Side-chain changes in a minibinder against a TonB C-terminal domain

The target is a TonB C-terminal domain-containing protein from Tenacibaculum.

Target sequence: MKKTLLIVFALVSVLSYGQENGKNTNEPELREINLNETEKIKDVPFAIIEDVPVFPGCESESNSRDKKMCMNRMMRKHIITHFDVDLVNCLETEMVYNREKDIDEEKCKPVLSRGKKVIYIQFKIDQYGEVVDITVRAPHPRLEDEGRRIAELLPKMIPGKLKGKPVKVGYTLPITFRVR

Starting binder sequence: MENLNVSPEVREEFEKALALYEKIPKGNYEADWAYLKIMYLIQQNAFGGGKYSDEELLKELKKAKKEFKKLLQ

A model of the two together, with the target as the first chain:
Amino acid sequence: MKKTLLIVFALVSVLSYGQENGKNTNEPELREINLNETEKIKDVPFAIIEDVPVFPGCESESNSRDKKMCMNRMMRKHIITHFDVDLVNCLETEMVYNREKDIDEEKCKPVLSRGKKVIYIQFKIDQYGEVVDITVRAPHPRLEDEGRRIAELLPKMIPGKLKGKPVKVGYTLPITFRVR
Amino acid sequence: MENLNVSPEVREEFEKALALYEKIPKGNYEADWAYLKIMYLIQQNAFGGGKYSDEELLKELKKAKKEFKKLLQ
């Protein structure tokens, strides 16, 4: 169901005739919602869109390529800031008897094999710039939950556009880490 | 798909892989894993002007297609 995309609307201010009476410079952005139409709406991949979504702090980049690169940098910074590396070291626990203290202690149980691991997060940036439709795949359910949490912390963005109309844009974000 | 910075052969294989994936019932973990990997690889070529060669992309796309066909049996 959520794969059906909302149609990008052209920005049209219903109140545009008020501009000649000294209205301030900003026009409200008109959102077009085609709720009554059955047209199939397709997601636009980040790879092919020219008017890309703009991450906060990337507004000054001069072209689409530099905005895409800026988003990649900002996504990396977002991961570094929010990814709970301690979670990787303690995904599950077990009780272990401590003979010296004569008590059972809770200890972290290694559950992932050694080596490189990836969490894949896919989401869409909708016509309002909000992060929606989060899908996560990871080598452990708690890491899927962490990937979803990180995506939910993403800020609102300037939405991507196709032919001047805001569209829903898909983005795939990996988190790579090593189990030692 | 016409705007992808990849060869027509890569584009064709990508479209074939996506068509197979769409036939797999939602929530299949192995299918989703392979799908997300190829989506990421294609996305990376958009950033850096062809970070992956056509040969590398075709290899990964064919692996994903093989996985999807296996899951559809």

Every structure and every effect on binding described here comes from computation, not experiment.

1. The starting binder, the first reference, receives Lys26Glu/Ala46Ile. Its loop residue Lys26 has no steady partner, while Ala46 on helix 2 rests against target Ala47. Under these changes, predicted affinity goes down, and both are dropped. The variant cannot be placed reliably. A branched side chain may crowd position 46, but the charge reversal could also be responsible.

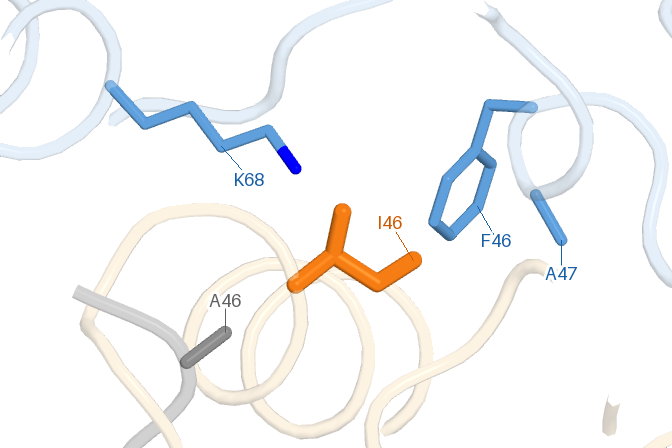
Ala46Ile, with the old side chain in gray, the new one in orange, and target Phe46, Ala47 and Lys68 in blue. These views use one predicted model apiece and draw its polar contacts as dashes; the text goes by what most predictions agree on, which may be fewer bonds.

2. Met1Gly removes the binder's first side chain, which grazes target Ile48. Modelled binding suffers, so Met1 stays. The binder shifts, and its Gly1 forms a backbone hydrogen bond to target Glu50, apparently too little to compensate.

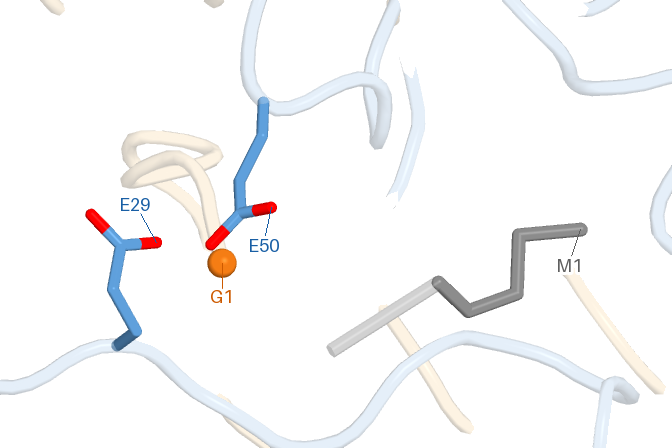
Met1Gly near target Glu29 and Glu50, with the old binder laid onto the new pose.

3. Lys37Ile alters a helix 2 residue that only brushes target Tyr120. The variant's predicted grip is far looser than before, and the reference stands. No dependable pose emerges, and so light an original contact does not explain the loss.

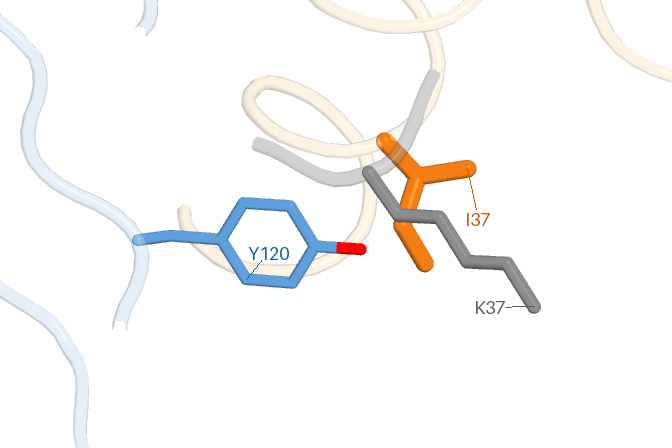
Lys37Ile beside target Tyr120.

4. Glu22Trp/Met39Leu pairs a helix 1 position lacking steady contact with a helix 2 position that skims target Gln122 and Thr172. The pair is predicted to weaken binding and is set aside. The binder's placement becomes uncertain, and neither change can be singled out.

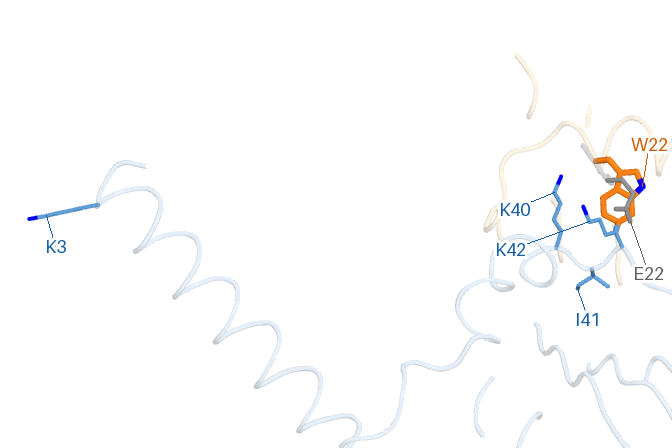
Glu22Trp with target Lys3, Lys40, Ile41 and Lys42.

5. Ala46Ser/Glu67Lys changes the binder's contact with target Ala47 and a helix 3 residue without a steady partner. Scoring suggests better binding, and this becomes the reference. In a shifted pose, binder Ser46 still meets target Ala47, and binder Gln43 gains packing against target Phe46. The adjusted fit may account for the gain, though either change could produce it.

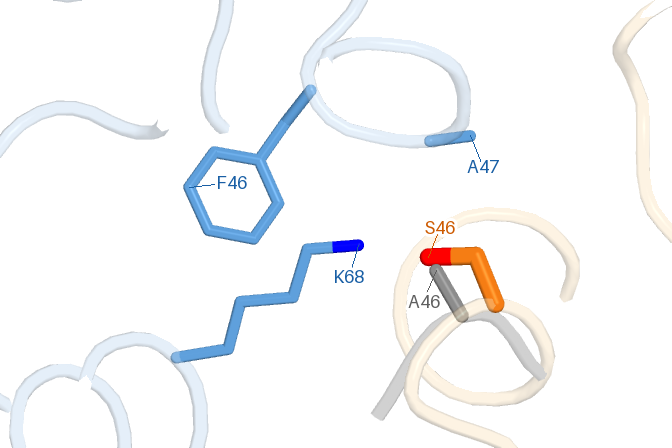
Ala46Ser among target Phe46, Ala47 and Lys68.

6. This round makes Leu4Trp/Gln43His. Binder Leu4, in a loop, lies against target Ile48. Gln43, on helix 2, touches target Phe46, Tyr171 and Thr172 and hydrogen-bonds to the Thr172 backbone. Under the pair, computed affinity falls sharply, and neither is kept. No credible pose remains. Histidine may fail to reach the strand backbone, or tryptophan may be too bulky.

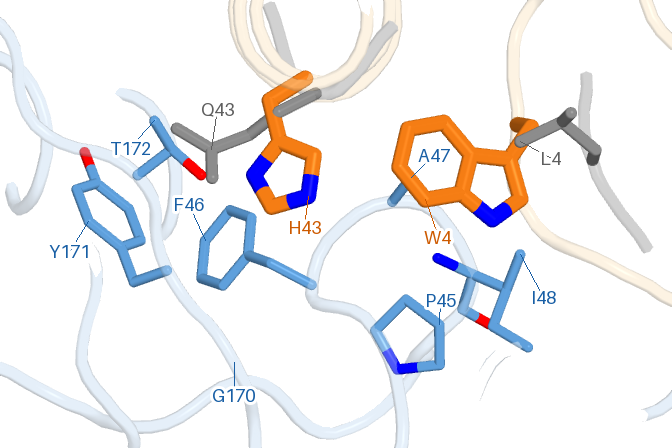
Leu4Trp/Gln43His laid onto the earlier pose, near target Phe46, Ile48, Tyr171 and Thr172.

7. Leu18Ile reshapes a helix 1 side chain that has no lasting target contact. Predicted binding is essentially unaffected, and Leu18 stays. Isoleucine finds no partner either, which may explain the tie, although the pose moves and binder Tyr40 meets target Tyr120.

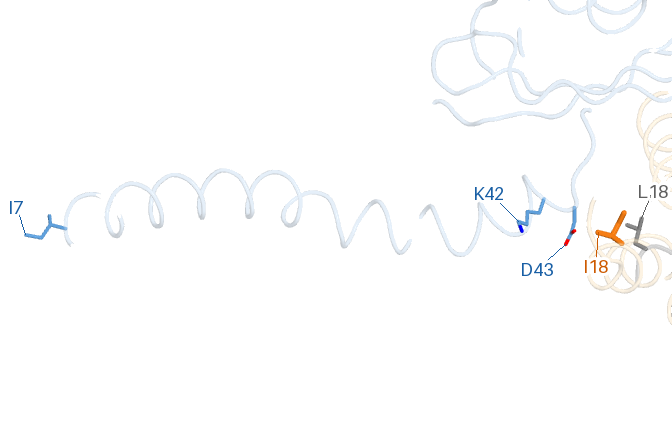
Leu18Ile with target Ile7, Lys42 and Asp43.

8. Tyr29Arg replaces a helix 2 ring that lies against target Arg137. The modelled grip is tighter than before, making this the reference. Binder Arg29 keeps that packing, hydrogen-bonds to the backbone of target Ala138 and forms a salt bridge with target Glu144. The new ion pair probably outweighs both the nearby like charge and the contact between binder Asn3 and target Ile48 that is lost as the pose shifts.

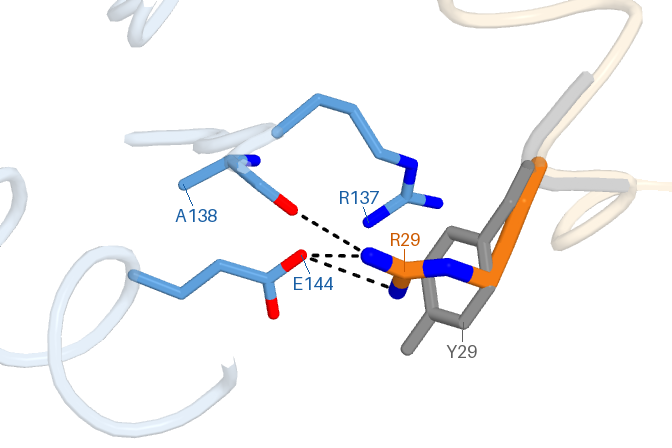
Tyr29Arg with target Arg137, Ala138 and Glu144.

9. Met1Ile/Asp32Phe/Tyr35Lys involves the binder's terminus and helix 2. Met1 now touches target Pro45, Asp32 forms a salt bridge with target Arg137, and Tyr35 grazes target Gln122. The combination greatly weakens predicted binding and is discarded. No reliable arrangement is found. Removing the carboxylate while adding a lysine plausibly leaves too much positive charge around target Arg137.

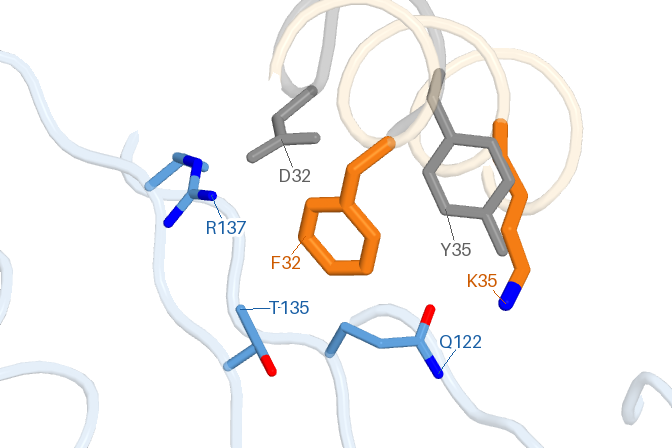
Asp32Phe/Tyr35Lys near target Gln122, Thr135 and Arg137.

10. Leu36Phe enlarges a helix 2 residue seated on target Tyr120, Gln122 and Arg137. The calculation points to better binding, and the change joins the reference. The ring keeps all these partners and adds target Thr135, suggesting that a broad, flat side chain covers the strands more fully. Elsewhere, binder Met39 gains target Pro45, while binder Gln43 loses its packing against target Thr172 but retains the hydrogen bond.

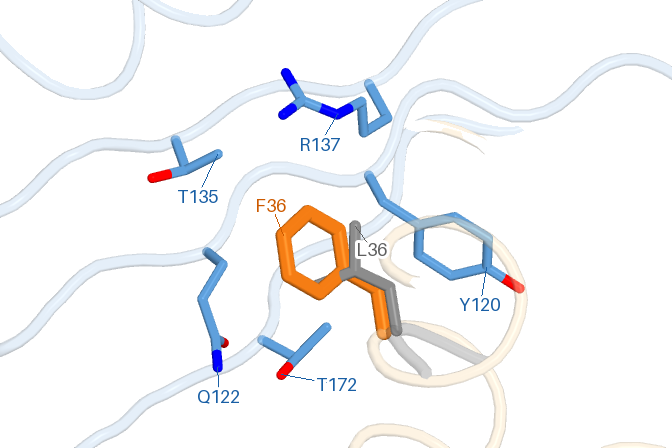
Leu36Phe with target Tyr120, Gln122, Thr135, Arg137 and Thr172.

11. Ser46Gln lengthens the binder side chain beside target Ala47. Under this change, expected affinity goes down, so serine remains. Glutamine hydrogen-bonds to the target Ala47 backbone, binder Phe14 gains target Pro45 and Ile48, and binder Leu18 also reaches that proline. These additions do not explain the decline, though the site may simply prefer a small residue.

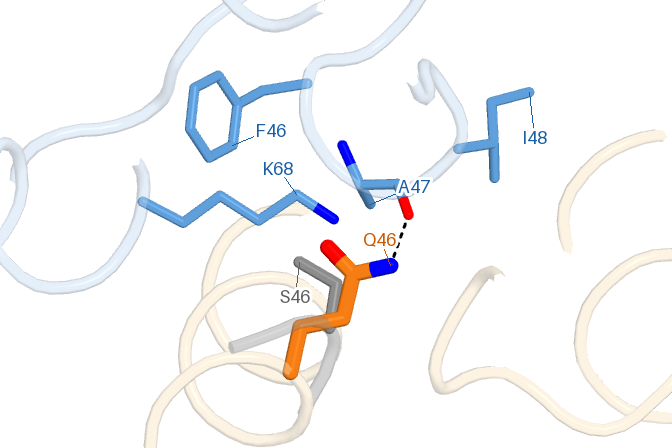
Ser46Gln among target Phe46, Ala47, Ile48 and Lys68.

12. Met1Glu/Arg29His/Asp32Ser alters the binder's terminus, lightly touching target Ile48, and the residues that form salt bridges with target Glu144 and Arg137. Predicted binding suffers, and the reference is retained. In the shifted pose, binder Glu1 has no steady partner, while His29 and Ser32 both contact target Arg137, the serine through a hydrogen bond. Both salt bridges are gone, which is the likely cost.

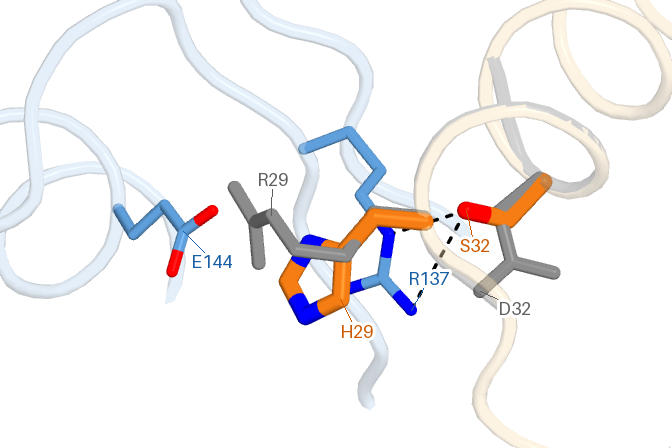
Arg29His/Asp32Ser near target Arg137 and Glu144, with the old binder laid onto the new pose.

13. Gln43Lys replaces the binder amide that lies against target Phe46 and Tyr171 and bonds to the target Thr172 backbone. The computed grip is far looser, and glutamine stays. The variant has no trustworthy pose. Lysine offers length but brings a charge and cannot accept a hydrogen bond, so the site appears to need the neutral amide.

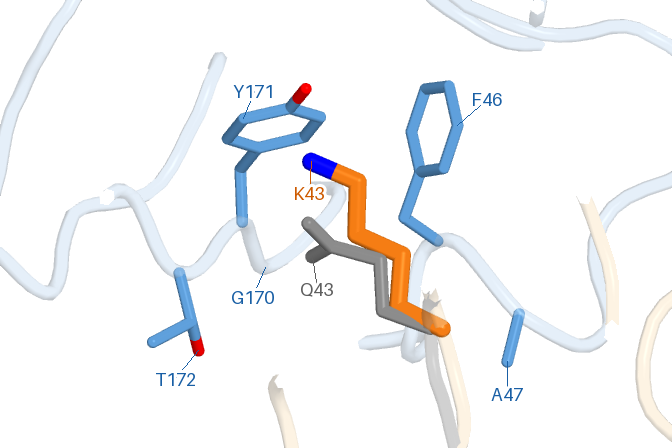
Gln43Lys laid onto the earlier pose, near target Phe46, Tyr171 and Thr172.

14. In Glu2Ser/Met39Ala/Lys65Glu, only binder Met39 has a steady partner, target Pro45. The others sit in the opening loop and helix 3. The set strengthens predicted binding and is carried forward. Ala39 just brushes target Thr172, and Ser2 and Glu65 make no lasting contact. On binder helix 1, Phe14 gains target Pro45 and Ile48, and Arg11 also meets that isoleucine, while binder Phe47 loses target Phe46. A smaller residue 39 may let helix 1 approach, but its effect is not isolated.

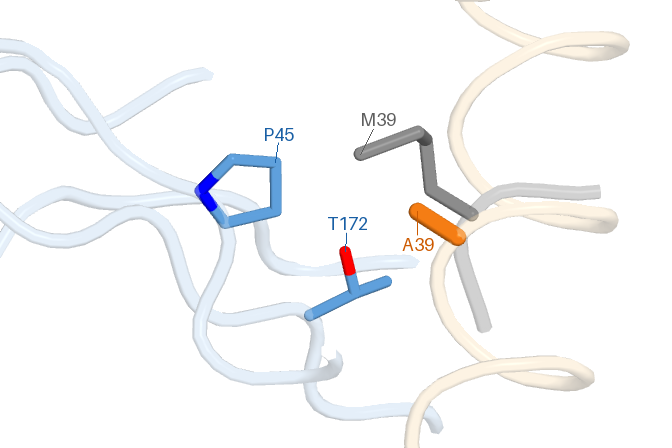
Met39Ala with target Pro45 and Thr172.

15. Lys37Met/Tyr40Leu/Gln43Met runs along binder helix 2. Lys37 lies against target Tyr120, Tyr40 covers target Thr172 and Pro174, and Gln43 holds its backbone bond beside target Phe46 and Tyr171. Scoring suggests much poorer binding, and none is adopted. The complex cannot be modelled with confidence. Losing the amide is a plausible cause, consistent with round 13, but round 3 shows that position 37 is sensitive too.

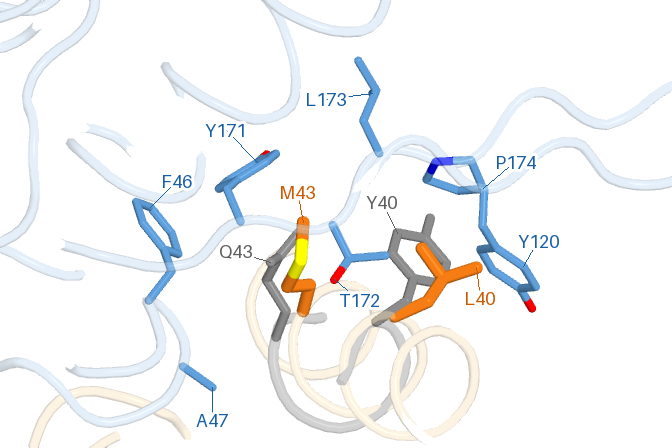
Tyr40Leu/Gln43Met laid onto the earlier pose, near target Phe46, Tyr120, Tyr171, Thr172 and Pro174.

16. This round makes Trp33Ile/Phe36Leu/Ser46Trp on helix 2. Trp33 spans target Val118, Tyr120, Arg137 and Ala138, Phe36 covers the adjoining strand surface, and Ser46 touches target Ala47 and hydrogen-bonds to target Lys68. Under these changes, predicted affinity drops steeply, and the reference stands. Binder Ile33 retains only target Arg137, Leu36 no longer reaches target Thr135, and Trp46 packs without the hydrogen bond. The pose shifts, parting binder Leu18, Lys37 and Phe47 from target Pro45, Tyr120 and Met69, respectively. Reduced aromatic coverage and bulk at position 46 may both contribute.

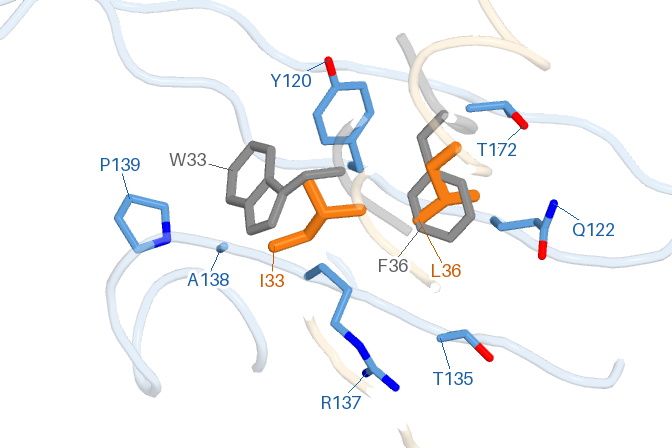
Trp33Ile/Phe36Leu with target Tyr120, Gln122, Thr135, Arg137 and Ala138.

The best design is that of round 14, predicted to bind far better than the start. It carries Glu2Ser/Tyr29Arg/Leu36Phe/Met39Ala/Ala46Ser/Lys65Glu/Glu67Lys.

Final binder sequence: MSNLNVSPEVREEFEKALALYEKIPKGNREADWAYFKIAYLIQQNSFGGGKYSDEELLKELKKAEKKFKKLLQ

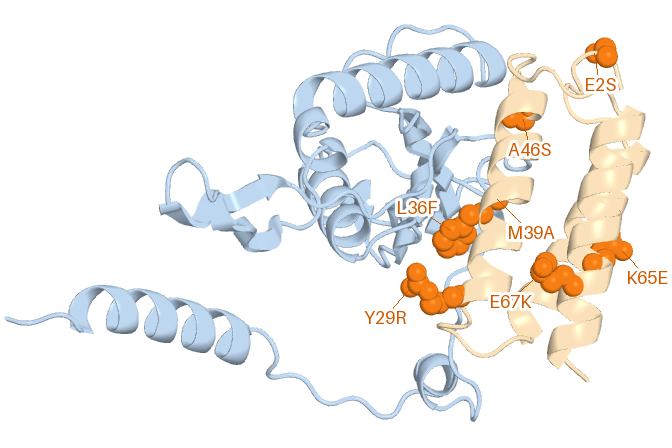
The final complex, with the target in pale blue, the binder in pale orange and side chains that differ from the start as orange spheres.

The predictions favor an interface carried by binder helix 2. Aromatic Trp33, Phe36 and Tyr40 cover the target's strands around Tyr120, Arg137 and Pro174. Arginine at binder position 29 and aspartate at 32 pair with target Glu144 and Arg137. Binder Gln43 supplies an amide to the target Thr172 backbone, and binder Lys37 lies along target Tyr120. At the edges, binder Phe47 meets the target helix bearing Lys68, Met69 and Asn72, while binder helix 1 covers target Pro45 and Ile48.

Small residues appear preferable at binder positions 39 and 46, though both entered alongside other changes. The predictions argue against replacing binder Gln43 or Lys37, giving up the salt bridges, shrinking the central aromatics or enlarging position 46, even when that adds contacts.